# Designing a nanobody against Jg15713

The target was the Jg15713 protein from Ditrysia, possibly a single domain of it.

Target sequence: MESDAVETKQVADLAAISVQSRLLPFWRQVPRAWFVQFEAVVDPLKTSDDQKFRYVLQKLEPSDLQHVTDLLYDTPATDKYATIKRRPIKGGV

Starting nanobody, numbered sequentially along the chain: QVQLVESGGGVVQAGGSLRLSCAASGSISSFYIMAWYRQAPGNVRRLVAAILSRDGSTNYEDSVRGRFTISRDNAENTVSLQMNSLKPEDTAIYYCNVLELDDDDDPGPTSWGQGTQVTVSS

A model of the two together, with the target as the first chain:
Amino acid sequence: MESDAVETKQVADLAAISVQSRLLPFWRQVPRAWFVQFEAVVDPLKTSDDQKFRYVLQKLEPSDLQHVTDLLYDTPATDKYATIKRRPIKGGV
Amino acid sequence: QVQLVESGGGVVQAGGSLRLSCAASGSISSFYIMAWYRQAPGNVRRLVAAILSRDGSTNYEDSVRGRFTISRDNAENTVSLQMNSLKPEDTAIYYCNVLELDDDDDPGPTSWGQGTQVTVSS
Repeated sequence: MESDAVETKQVADLAAISVQSRLLPFWRQVPRAWFVQFEAVVDPLKTSDDQKFRYVLQKLEPSDLQHVTDLLYDTPATDKYATIKRRPIKGGV
Repeated sequence: QVQLVESGGGVVQAGGSLRLSCAASGSISSFYIMAWYRQAPGNVRRLVAAILSRDGSTNYEDSVRGRFTISRDNAENTVSLQMNSLKPEDTAIYYCNVLELDDDDDPGPTSWGQGTQVTVSS
């Protein structure tokens, strides 16, 4: 019983490492190309809305995070990924 | 159709440097991303570095940032990867890739090179 729980966690950890290793940091110059590549990695794995949201946050640089700080403090209950994907993370200068 | 030919692979000692080149020929869109991927034995192919044709902006995997430099020569349709401070962990087959973009920066066709071996000995 305990070994089954440990094995399940090990499988989940390896899947997360595989996803992270296949993604660049967010690329603000070509956000559509980045999200298409992201979806090509995560959608075949049936990645949950919450997991996709967390993966996107992990790939944002600090300067890009400023555009989504409200989502960190008041995270929507559903459609987290669609919400962050719609944000204009391309920097305004 | 885009044809890609890599060169510059080889064997080098840890701490050394190598420069990979990728020449593109054939018909290519006005906008594209050229990239280097690598695949170590028993692992998936991973993106290492990429450069955008539109403005020359670059992106790097965290483990190579500061050590590897991707650059492009527009006149020759050639992309290079300068690899400095090489480590045994950098040992892999390195592949050149082109992802063509349309005017809206939507991804189109991709093309791959044949790969070139880089071996870093301790």

All structures and binding outcomes here were computed, and none was checked by experiment.

## Step 1: Phe31 and Ile33

Changing phenylalanine 31 to aspartate and isoleucine 33 to valine, both in the nanobody's CDR1, was predicted to boost binding. The starting design could not be placed reliably on the target. In the variant, Val33 rested against the target's Trp27, while Asp31 made no lasting contact. A compact hydrophobic side chain plausibly suited the tryptophan ring, though either substitution could have driven the gain. This variant became the parent, the design on which further substitutions were made.

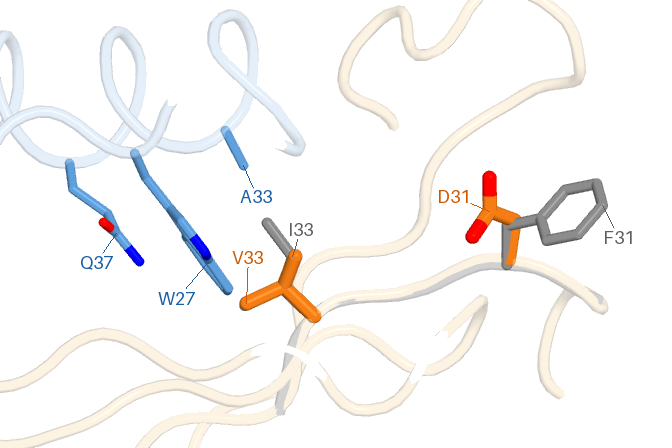
Ile33 to Val and Phe31 to Asp near target Trp27, Ala33 and Gln37, with the old binder laid onto the new pose (old side chains gray, new ones orange, target residues blue). In every panel, a dashed line is a polar contact in that particular model; the text counts only contacts that most of the models share.

## Step 2: Ile51 and Arg54

With isoleucine 51 changed to phenylalanine and arginine 54 to leucine in CDR2, predicted binding was far weaker. In the parent, Ile51 grazed the target's Trp27, and Arg54 hydrogen-bonded to the backbone of target Gln29. Leucine's side chain cannot make that bond, and phenylalanine may have been too bulky. The variant had no dependable pose and was dropped.

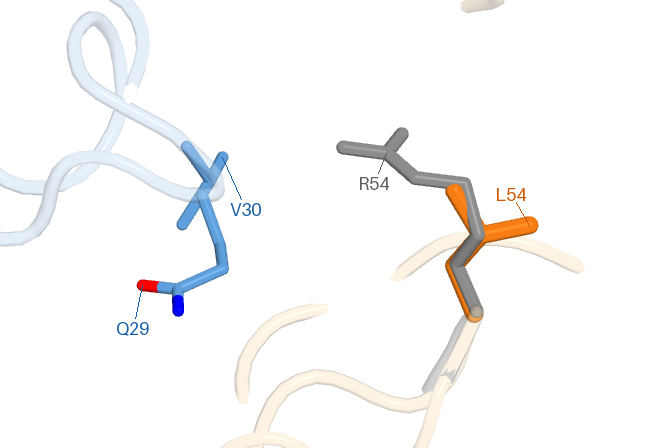
Arg54 to Leu beside target Gln29 and Val30, with the variant laid onto the parent's pose.

## Step 3: Asp105 and Asp106

Two CDR3 substitutions, aspartate 105 to glycine and aspartate 106 to asparagine, ranked far lower. Asp105 had brushed the target's Val30 and Arg32, and Asp106 had formed a salt bridge with that arginine. Removing both negative charges may have reduced the attraction to it, and glycine may have loosened the loop. The binding mode became uncertain, so the parent stayed.

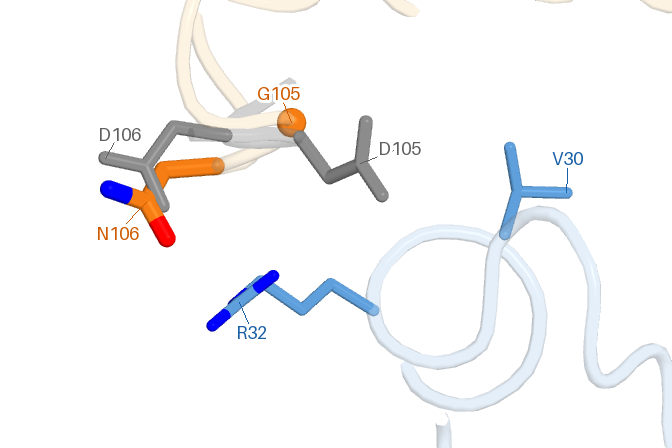
Asp106 to Asn and Asp105 to Gly near target Val30 and Arg32.

## Step 4: Leu52 and Thr58

Replacing leucine 52 with glutamine and threonine 58 with proline in CDR2 was predicted to diminish binding sharply. Leu52 had lain against the target's Trp27 and Val30, with Thr58 at the edge of Trp27. Glutamine brought a polar amide to a greasy patch, while proline removed a backbone hydrogen-bond donor. Either could explain why no clear pose emerged, and neither was kept.

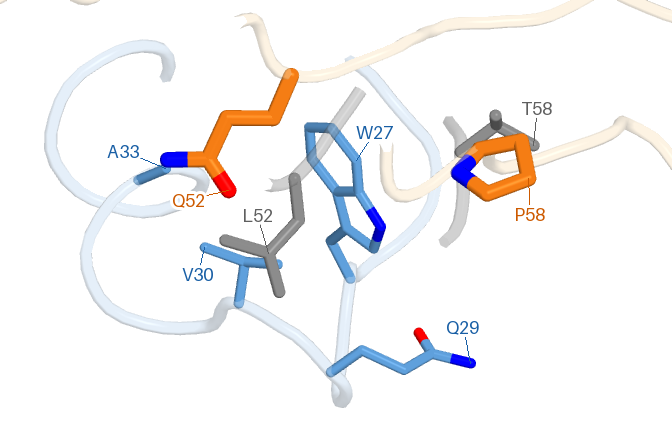
Leu52 to Gln and Thr58 to Pro around target Trp27, Gln29 and Val30.

## Step 5: Arg54 and Asp105

The variant with arginine 54 changed to threonine and aspartate 105 to glutamate was predicted to bind worse. Threonine was probably too short to reproduce Arg54's hydrogen bond to the target's Gln29 backbone. Glutamate retained the negative charge near target Arg32, but on a longer arm. With no reliable pose to separate their effects, both were set aside.

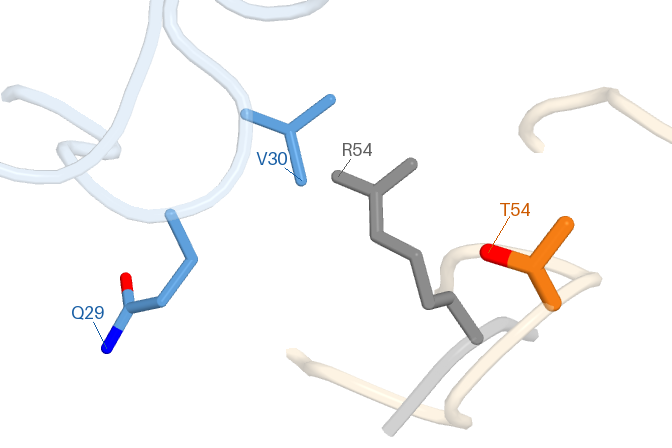
Arg54 to Thr next to target Gln29 and Val30.

## Step 6: Ala50

Alanine 50 to proline, at the start of CDR2, ranked much lower. The alanine's methyl group had sat against the target's Trp27, and the variant could not be positioned with confidence. Proline's ring restricts the backbone and takes up more room, which this parent apparently could not accommodate. Alanine stayed.

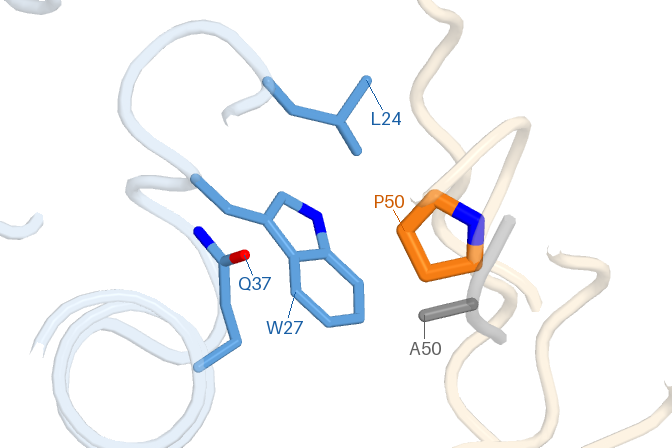
Ala50 to Pro near target Leu24, Trp27 and Gln37.

## Step 7: Leu52 and Leu99

Predicted binding was much stronger after changing leucine 52 to alanine in CDR2 and leucine 99 to phenylalanine in CDR3. Both positions kept their target partners: Trp27 and Val30 for Ala52, and the helix residues Ala33 and Val36 for Phe99. The smaller alanine may have let CDR2 settle closer while the broad ring covered the helix better, but their contributions could not be separated.

Elsewhere, the nanobody's Ser57 gained a hydrogen bond to Trp27. Arg54 lost its bond to target Gln29, and Asp106 its salt bridge to target Arg32, so neither interaction appeared essential. This design became the parent.

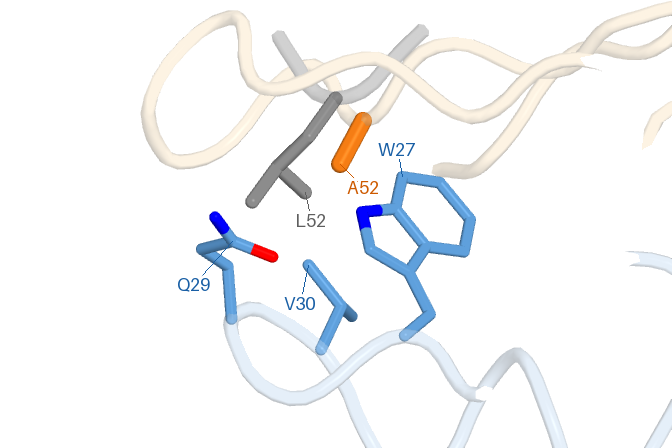
Leu52 to Ala beside target Trp27, Gln29 and Val30.

## Step 8: Asn59

Asparagine 59 to phenylalanine in CDR2 was predicted to bind far worse. Asn59 had nestled against the target's Leu24 and Trp27 while hydrogen-bonding to the backbone of Pro25 in the same loop. Phenylalanine added bulk and had no side-chain group to make that bond. The variant lacked a trustworthy pose and was discarded.

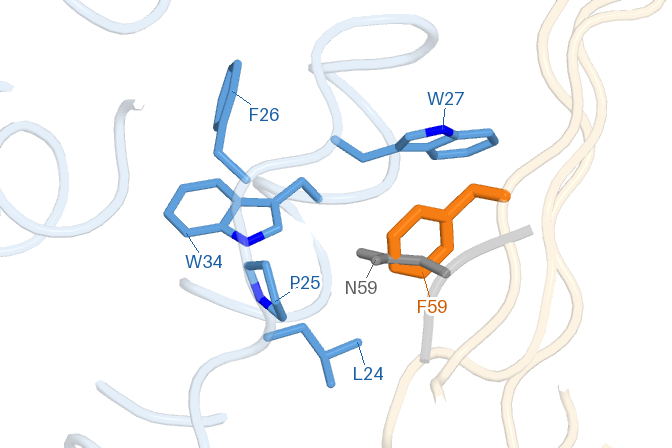
Asn59 to Phe among target Leu24, Pro25, Phe26, Trp27 and Trp34.

## Step 9: Asn59

Asparagine 59 to leucine also ranked far lower, again without a clear placement on the target. Leucine is close to asparagine in size, so bulk alone was an unlikely explanation. Both replacements lacked the amide that bonded to the target's Pro25 backbone, suggesting that this polar anchor mattered despite its hydrophobic surroundings. Asn59 was retained.

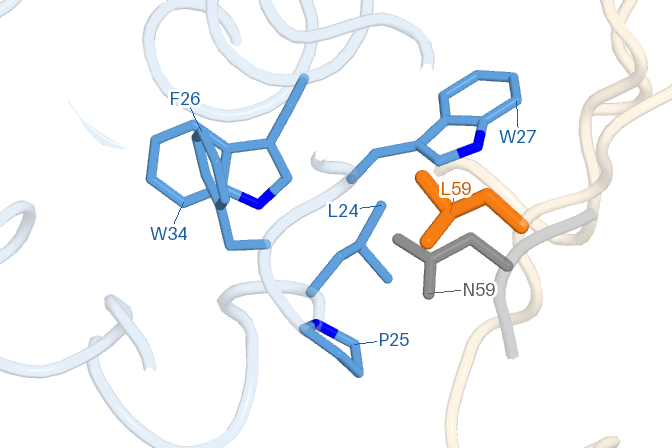
Asn59 to Leu among target Leu24, Pro25, Phe26, Trp27 and Trp34.

## Step 10: Leu101 and Asp105

Changing leucine 101 to phenylalanine and aspartate 105 to tyrosine in CDR3 left predicted binding about the same. Leu101 had only skimmed the target's Val30 and Arg32, whereas Phe101 lay against Arg32, Ala33 and Val36. Tyr105 leaned on Arg32, as the aspartate had. The broader contact brought no net benefit, though a gain at one position could have masked a loss at the other. The parent was unchanged.

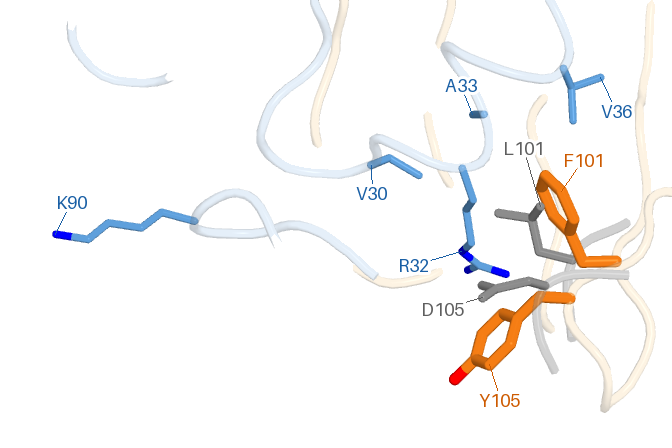
Leu101 to Phe and Asp105 to Tyr near target Val30, Arg32, Ala33 and Val36.

## Step 11: Ile51 and Pro107

Isoleucine 51 to leucine in CDR2, paired with proline 107 to serine in CDR3, was predicted to diminish binding. Position 51 remained at the fringe of the target's Trp27. Pro107 had pressed against target Val36, which serine scarcely reached. Losing that nonpolar contact and proline's stiffness may have outweighed a new hydrogen bond from the nanobody's Leu101 backbone to target Arg32, although Leu51 could also have contributed. The pair was dropped.

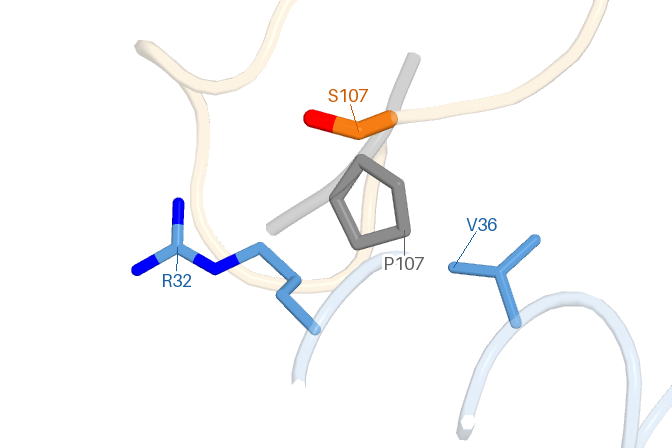
Pro107 to Ser beside target Arg32 and Val36.

## Step 12: Phe99

Phenylalanine 99 to glutamate in CDR3 made predicted binding much weaker. The ring had covered the target's Ala33 and Val36, whose nonpolar side chains offer nothing to compensate a charge removed from water. That mismatch probably explained the loss of a well-defined pose. Phe99 stayed.

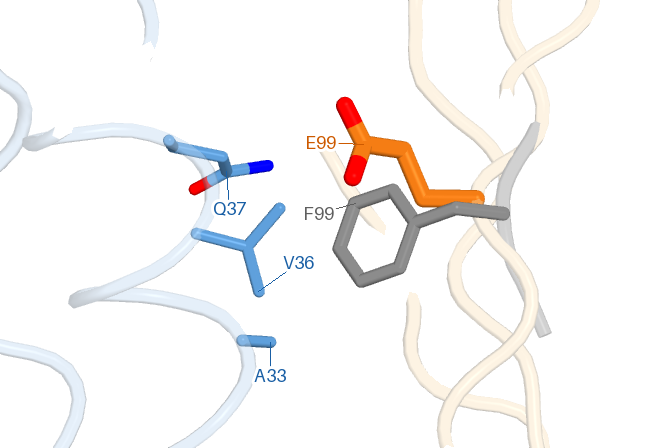
Phe99 to Glu near target Ala33, Val36 and Gln37, with the variant laid onto the parent's pose.

## Step 13: Ala52 and Asp105

Returning alanine 52 to leucine while changing aspartate 105 to glycine ranked far lower, with no reliable pose. Ala52 had fitted against the target's Trp27 and Val30, and Asp105 against its Arg32. Leucine may have crowded CDR2, but glycine 105 had also featured in the steep drop of step 3, so this did not isolate the value of alanine. Neither substitution was carried forward.

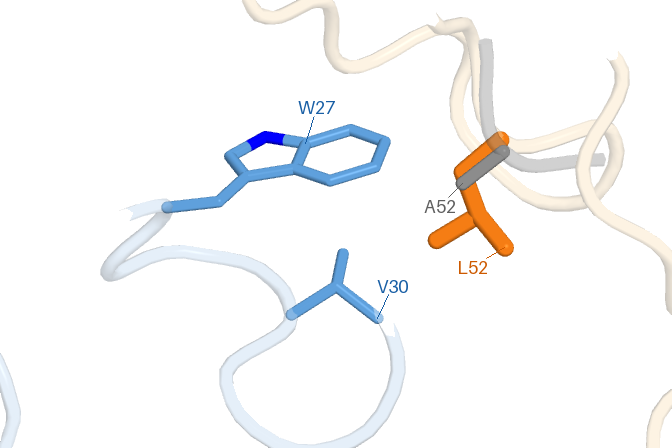
Ala52 to Leu next to target Trp27 and Val30.

## Step 14: Leu101

Leucine 101 to glutamine in CDR3 was predicted to bind much worse. Leucine had lightly touched the target's Val30 and Arg32, while glutamine grazed only Val30, and the whole nanobody shifted. Its framework residue Leu47 met target Trp27, but Val33 and Ala52 lost their contacts with that ring and Ser57 lost its hydrogen bond to it. A hydrophobic residue at 101 seemed to help hold the orientation, so leucine remained.

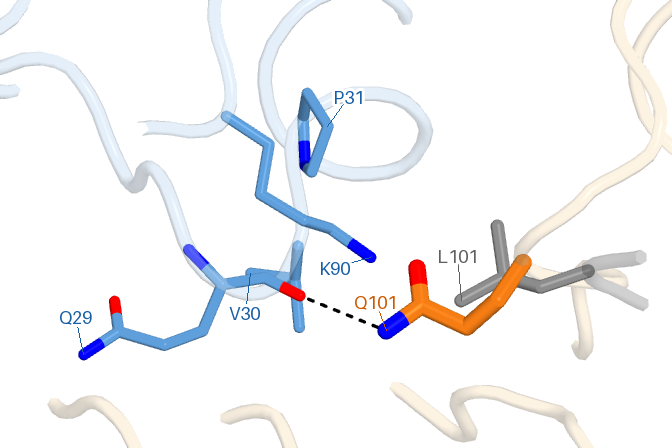
Leu101 to Gln near target Gln29, Val30 and Pro31, with the old binder laid onto the new pose.

## Step 15: Ala50

Alanine 50 to proline, made on the parent from step 7, was predicted to boost binding. Where alanine had met only the target's Trp27, proline also reached Leu24 and Gln37. The nanobody's Ser57 traded its hydrogen bond to Trp27 for close packing, and Leu101 settled against target Arg32 and bonded to it through its own backbone.

The same substitution had ranked far lower in step 6, and the two parents differed only at positions 52 and 99. Ala52, Phe99 or both had presumably adjusted the fit so that proline could fill space productively. This variant became the parent.

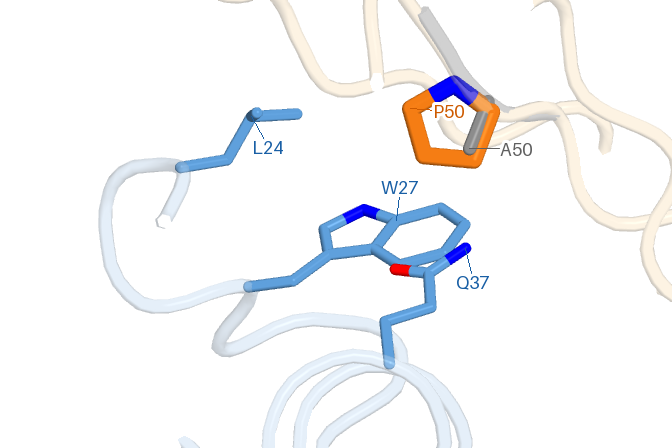
Ala50 to Pro among target Leu24, Trp27 and Gln37.

## Step 16: Thr110

Threonine 110 to serine in CDR3 made essentially no difference to predicted binding. Neither residue held a consistent contact with the target, so removing a methyl group there probably had little to disturb. The parent kept its threonine.

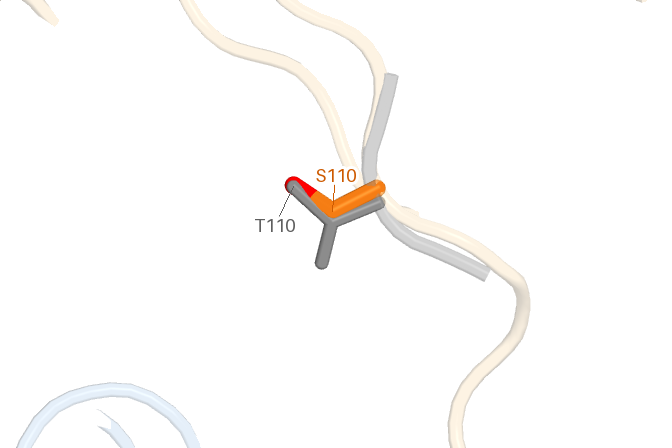
Thr110 to Ser, with no target residue close enough to be drawn.

## Step 17: Ile51

Predicted binding was far weaker with isoleucine 51 changed to tryptophan, and the pose became uncertain. Ile51 had made only glancing contact with the target's Trp27, so lost contact hardly explained the drop. This position usually points into a nanobody's core, where a large ring could have distorted CDR2. Isoleucine stayed.

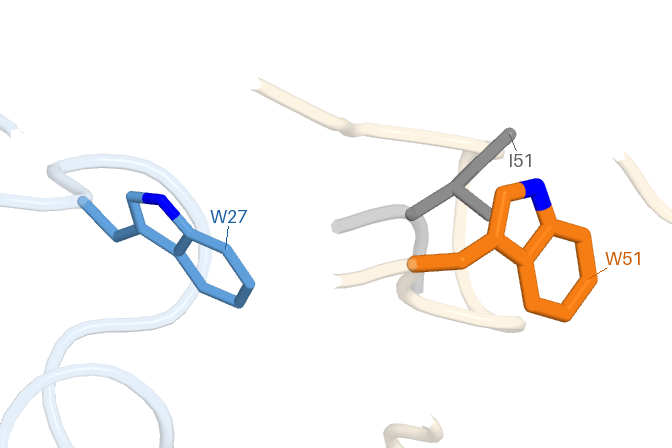
Ile51 to Trp near target Trp27.

## Step 18: Ile51 and Ser57

Isoleucine 51 to tyrosine with serine 57 to arginine ranked much lower and gave no dependable pose. Tyrosine again put an aromatic ring at the position skirting the target's Trp27. Arginine replaced a small serine, tucked against target Trp27 and Gln29, with a long, charged side chain. Either might have crowded the interface, and both were discarded.

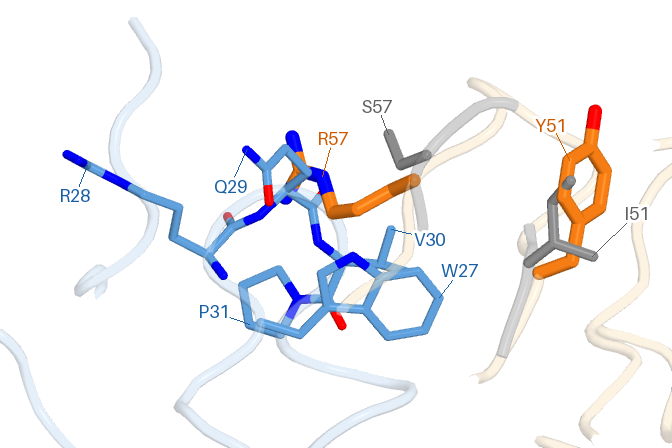
Ser57 to Arg and Ile51 to Tyr by the target loop from Trp27 to Pro31, with the variant laid onto the parent's pose.

## The best design and what the target wants

The best design came from step 15 and carried Asp31, Val33, Pro50, Ala52 and Phe99. It ranked far higher than the start, although its modelled interface was only moderately confident.

Final sequence: QVQLVESGGGVVQAGGSLRLSCAASGSISSDYVMAWYRQAPGNVRRLVAPIASRDGSTNYEDSVRGRFTISRDNAENTVSLQMNSLKPEDTAIYYCNVFELDDDDDPGPTSWGQGTQVTVSS

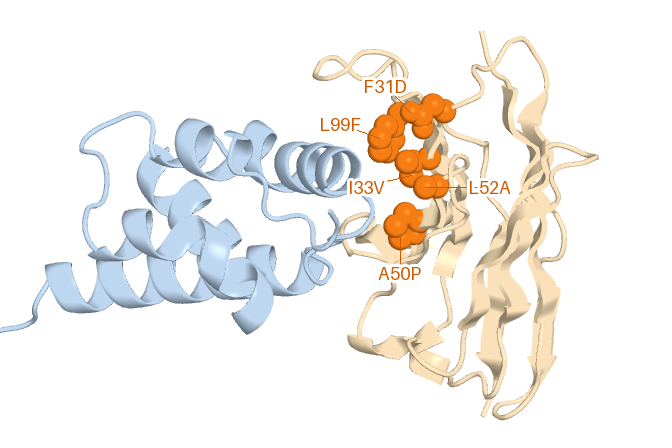
The final complex, with the target pale blue, the nanobody pale orange and the side chains that differ from the start as orange spheres.

The predictions favored compact side chains around the target's Trp27, supplied by the nanobody's Val33, Pro50, Ala52 and Ser57. Proline helped only once Ala52 and Phe99 were present. They also favored a polar amide at 59, where asparagine bonded to the target's Pro25 backbone, while the backbone of binder Thr58 bonded to Trp27.

Along the target helix bearing Ala33 and Val36, the preference was for hydrophobic cover from the binder's Phe99, Leu101 and Pro107. Target Arg32 was held by hydrogen bonds from the backbones of binder Leu101, Asp103 and Asp104, with no salt bridge needed. The framework extended the interface through Val44, Arg46, Leu47 and Glu61, which between them met target Ser21, Arg22, Leu24 and Gln37, though none was varied.

The predictions argued most directly against a negative charge at binder position 99, glutamine at 101, nonpolar replacements for Asn59 and a bulky aromatic at 51. Glycine at 105 and substitutions for Arg54 also accompanied weaker predicted binding, but were only ever tried alongside other changes.